# Nanobody mutants against an XRE family transcriptional regulator

The target is an XRE family transcriptional regulator from Bacteroidota.

Target sequence, possibly a single domain: MESPSHLRHIGAMVKQAREYRGLSQEKLAENAALRRATIVDIELGKTNFEINTLVRIASALNFYLDVNLTPAD

Starting nanobody, numbered sequentially along the chain: QVKLEESGGGSVQAGGSLRLSCAASGHSSGNYNMGWFRQVPGKEREGVARINIRSGTTWYADSVRDRFTISQDNAKNTVYLQMNSLKLEDTAIYYCTLTFAGEKYPGISFTVWGQGTQVTVSS

None of these binders has been made or assayed, so every structure and outcome is a prediction.

## 1. I108L and T111W

Entry for I108L with T111W, binder against the target: a predicted regression from the starting design. Both mutations lie in CDR3, the binder's third variable loop. Neither design can be placed reliably on the target, so contacts offer no explanation. The starting design remains the parent.

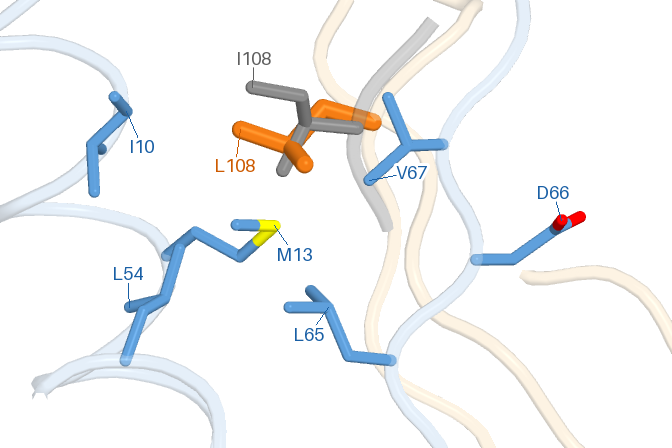
Binder mutation I108L, with the old side chain in gray, the new one in orange, and target residues including I10, M13 and V67 in blue. In every panel, a dashed line is a polar contact in that particular model; the discussion ignores those that don't recur across predictions.

## 2. S28F and S109F

S28F in CDR1 with S109F in CDR3, when compared with the parent, produces looser predicted binding. Two small polar side chains become aromatic rings, but there is still no trustworthy model of the complex to interpret. Neither is kept.

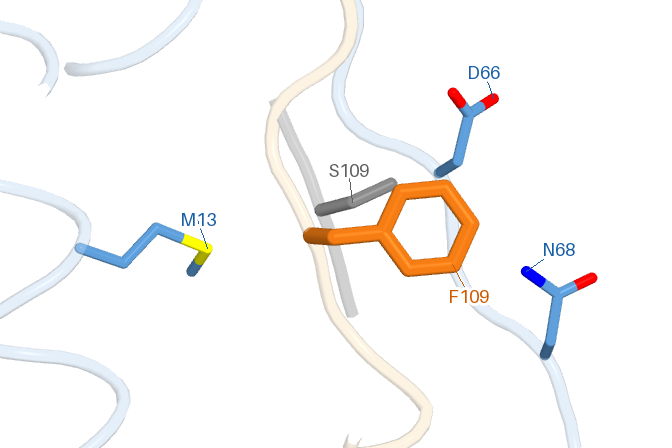
Binder mutation S109F with target M13, D66 and N68.

## 3. S28T and F110L

The S28T/F110L mutant is predicted to bind the target better. A credible binding arrangement now emerges: binder T28 in CDR1 rests against target Y20, while binder L110 in CDR3 settles among target M13, A58, F63 and L65. Leucine may fit this hydrophobic patch more easily than a rigid phenyl ring, and threonine offers the tyrosine an extra methyl group. Neither mutation can be credited alone, and both enter the new parent.

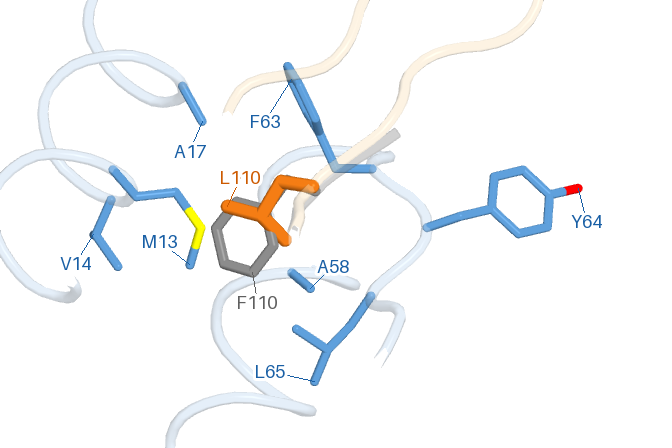
Binder mutation F110L with target residues including M13, A58, F63 and L65.

## 4. A101G

Predicted effect on affinity, A101G: beneficial. This CDR3 position only grazes target M13, before and after, but binder P106 gains a contact with target H9. Glycine allows backbone angles that alanine disfavors, so it may help the loop settle against the target. A101G is carried forward.

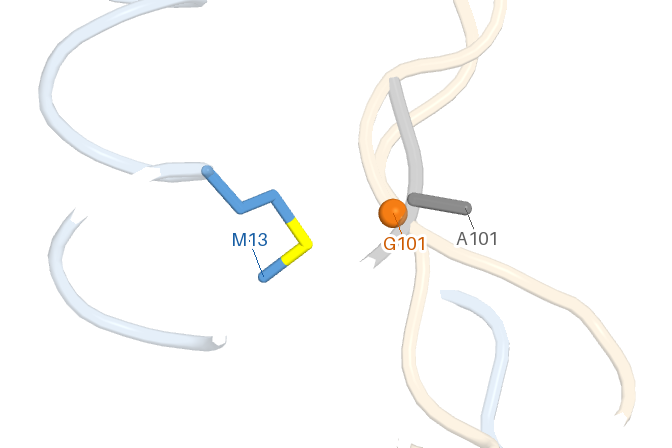
Binder mutation A101G with target M13.

## 5. K104R

For the K104R mutant, the computed affinity holds steady. Lysine and arginine both lie against target T70 from this CDR3 position. Each is long and positively charged, and arginine's broader tip finds no additional partner. The parent keeps K104.

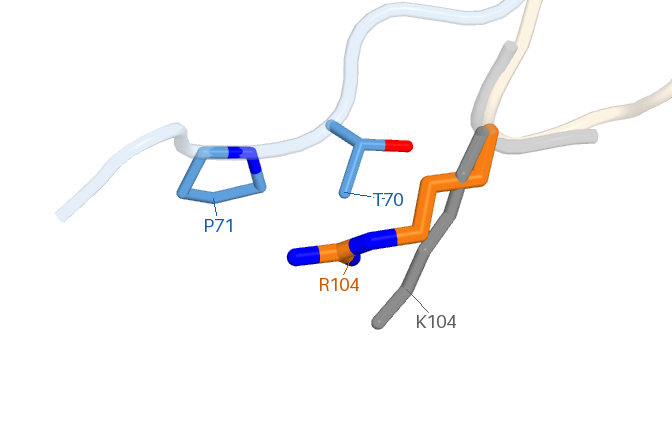
Binder mutation K104R with target T70 and P71.

## 6. Y105K

Adding Y105K to the binder is expected to leave binding about the same. The CDR3 tyrosine hydrogen-bonds to target S5 and leans on target H9, whereas lysine only brushes target H6 and H9. Binder P106 also loses target H9, but binder K104 takes up that residue, and the backbone of binder K3 gains a hydrogen bond to target Y20. These gains may offset the losses. The parent is unchanged.

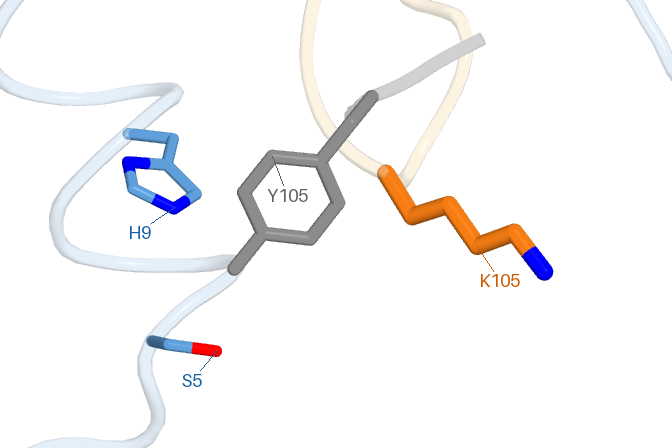
Binder mutation Y105K with target S5 and H9.

## 7. T28H

Entry for T28H: essentially no predicted change from the parent. In CDR1, threonine hydrogen-bonds to the backbone of target Q16 and touches target Y20, while histidine holds no lasting contact. Binder S29 also loses its backbone hydrogen bond to target Q16, and binder P106 picks up target H6. Either these CDR1 contacts contribute little or the CDR3 gain compensates. T28 stays.

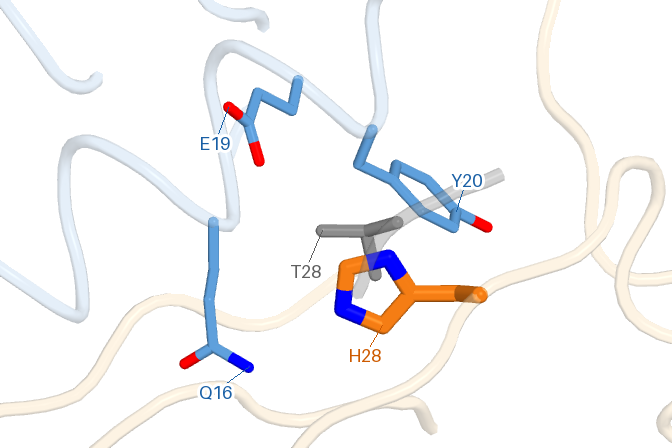
Binder mutation T28H with target Q16, E19 and Y20.

## 8. S109T

S109T in the binder produces looser modelled binding than the parent. Both residues pair backbone to backbone with target D66, on a strand, but binder P106 loses its contact with target H9. Threonine's branched side chain may nudge CDR3 out of position, although Y105K loses the same contact without penalty, so the explanation is incomplete. S109 is retained.

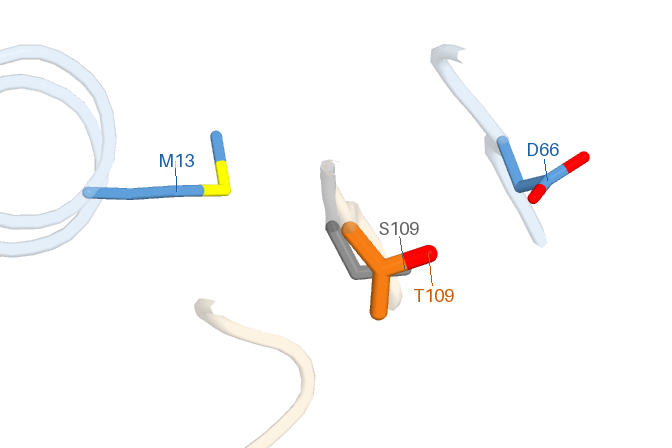
Binder mutation S109T with target M13 and D66.

## 9. S29D and F100G

The S29D/F100G mutant is predicted to bind far worse. In the parent, the backbone of CDR1 residue S29 hydrogen-bonds to target Q16, and CDR3 residue F100 nestles among target Q16, A17, Y20 and F63. The mutant has no dependable placement. Removing the ring could leave a cavity, and aspartate could be repelled by nearby target E19, but this pair cannot separate the effects. Both are dropped.

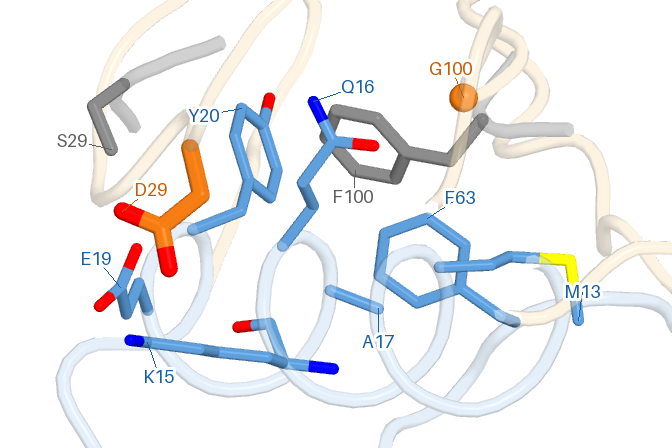
Binder mutations F100G and S29D laid onto the parent's pose, with target residues including Q16, A17, E19, Y20 and F63.

## 10. P106V

Predicted effect on affinity, P106V: detrimental. Proline sits against target H9, while valine meets target H6 instead. Valine is similarly small and nonpolar but lacks the ring that restrains the backbone, which suggests that proline helps shape CDR3 beside this target helix. The parent keeps P106.

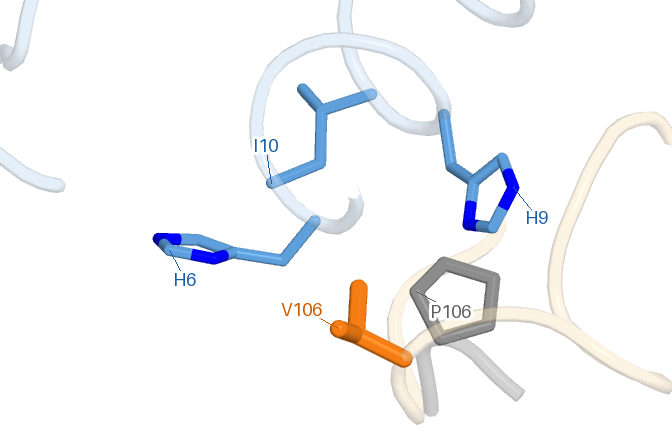
Binder mutation P106V with target H6, H9 and I10.

## 11. T28S and G101S

For the T28S/G101S mutant, the computed affinity declines sharply. Binder position 28 gives up its hydrogen bond to target Q16 and its contact with target Y20, leaving only a glancing touch on Q16. Binder position 101 still skims target M13, and binder P106 loses target H9. Since T28H sheds the threonine's contacts at no apparent cost, their loss alone is unlikely to explain the drop. Neither mutation is kept.

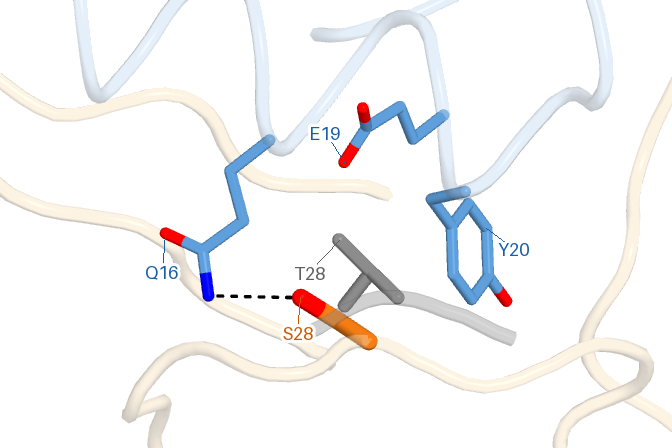
Binder mutation T28S with target Q16, E19 and Y20.

## 12. H27D and I108R

Adding H27D and I108R is expected to make binding much weaker. In the parent, CDR1 residue H27 lightly touches target E19 and Y20, while CDR3 residue I108 fits against target I10, M13 and V67. The mutant cannot be positioned with confidence. Arginine would bring charge into a hydrophobic patch, and aspartate would sit near a glutamate, so either could be responsible. The parent stands.

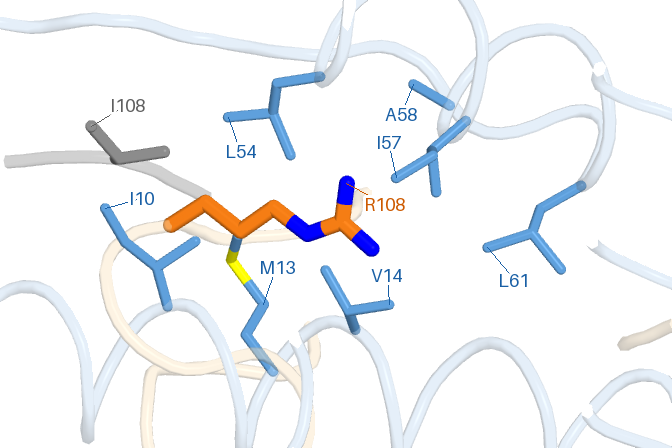
Binder mutation I108R laid onto the parent's pose, with target residues including I10, M13, V14 and L54.

## 13. S109F

Entry for S109F alone: a large predicted regression from the parent. The backbone hydrogen bond to target D66 survives and the new ring lies against that residue, while binder P106 loses target H9. An acidic side chain is a poor partner for a phenyl ring, and the bulk may also displace CDR3. Together with S109T, this suggests a penalty that grows with size. Serine stays.

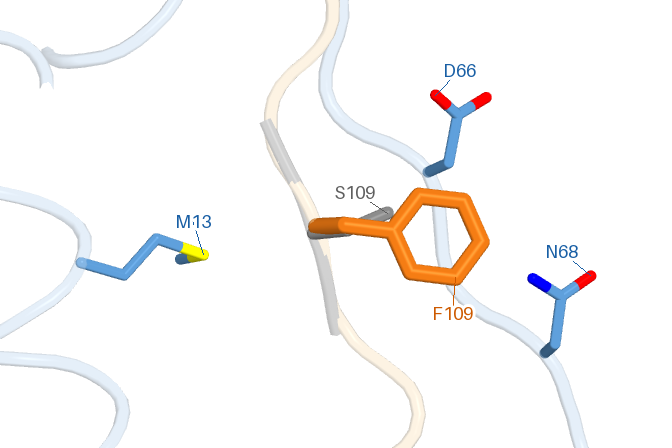
Binder mutation S109F with target M13, D66 and N68.

## 14. F100G

F100G by itself, when compared with the parent, produces much looser predicted binding. Without the ring that spans target Q16, A17, Y20 and F63, the binder again lacks a reliable placement. This mutation is therefore enough to cause a loss like that of mutant 9, while the effect of S29D remains unknown. Binder F100 appears to be an anchor and is retained.

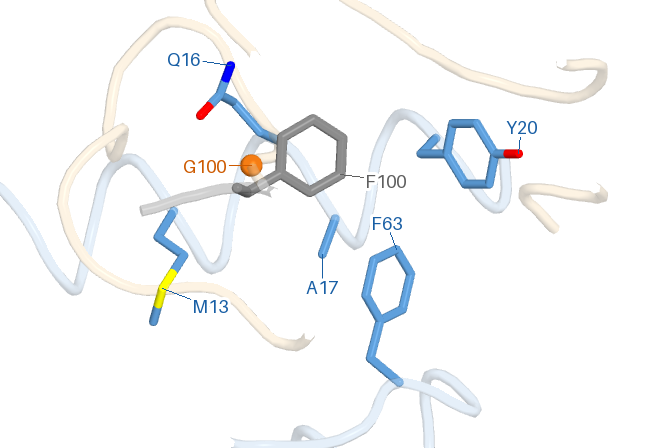
Binder mutation F100G laid onto the parent's pose, with target M13, Q16, A17, Y20 and F63.

## 15. G101S

The G101S mutant is predicted to bind the target worse. Serine, like glycine, scarcely reaches target M13, and binder P106 loses target H9. Both alanine and serine trail glycine here, consistent with a loop that needs backbone freedom or has little room. The decline is smaller than in mutant 11, implying that T28S adds to the damage there. G101 stays.

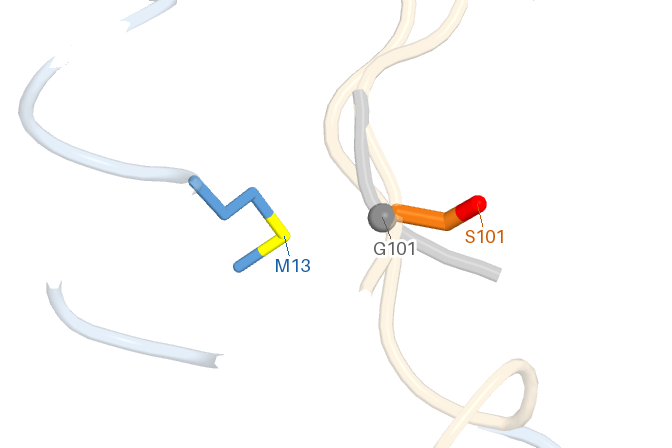
Binder mutation G101S with target M13.

## 16. L110T and T111I

Predicted effect on affinity, L110T with T111I: strongly detrimental. In the parent's CDR3, L110 occupies the patch formed by target M13, A58, F63 and L65, and binder T111 pairs with the backbone of target Y64. The mutant yields no convincing complex. A shorter, polar threonine probably fills the leucine's site poorly, but T111I may contribute too. Both are discarded.

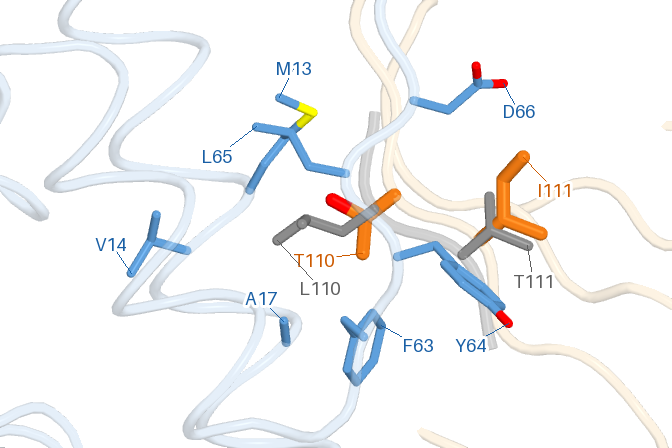
Binder mutations L110T and T111I with target residues including M13, F63, Y64 and L65.

## 17. G107P

For the G107P mutant, the computed affinity improves. Proline keeps this CDR3 position's backbone hydrogen bond with target N68 and adds side-chain contact with it. The ring may also hold the loop in a shape suited to strand pairing.

Elsewhere, binder K3 gains a backbone hydrogen bond to target Y20, and binder H27 and K104 meet target E19 and H9, respectively. Binder Y105 and P106 no longer rest against target H9, and binder I108 loses target I10. The benefit may thus reflect a wider rearrangement. G107P is carried forward.

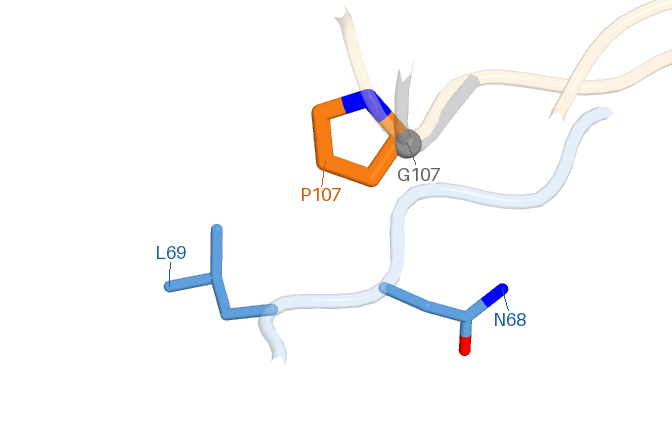
Binder mutation G107P with target N68 and L69.

## The final design and what the target favors

The best design is mutant 17, which carries S28T, A101G, G107P and F110L and is predicted to bind far better than the starting nanobody.

Final sequence: QVKLEESGGGSVQAGGSLRLSCAASGHTSGNYNMGWFRQVPGKEREGVARINIRSGTTWYADSVRDRFTISQDNAKNTVYLQMNSLKLEDTAIYYCTLTFGGEKYPPISLTVWGQGTQVTVSS

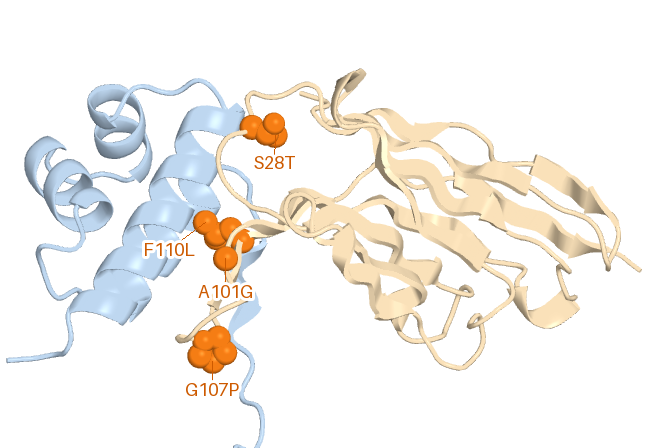
The whole final complex, with the target in pale blue, the binder in pale orange and the side chains that differ from the start as orange spheres.

The predictions favor a CDR3 that runs along the target's strand, with binder P107, S109 and T111 pairing through their backbones with target N68, D66 and Y64. Between them, aliphatic side chains cover hydrophobic surface: binder I108 meets target M13 and V67, and binder L110 meets target M13, A58, F63 and L65. The aromatic ring of binder F100 bridges target F63 and the helix bearing Q16, A17 and Y20.

Loop shape also appears to matter, with glycine favored at binder position 101, proline at 106 and 107, and a small serine at 109. CDR1 adds contacts around target Q16, E19 and Y20. Binder position 28 accepts threonine or histidine, 104 lysine or arginine, and 105 tyrosine or lysine.

The predictions argue against removing the binder's F100 ring, adding a side chain at 101, replacing P106 with valine or enlarging S109. Charge at binder position 108 and a small polar residue at 110 also look unfavorable, although that evidence comes only from paired mutations.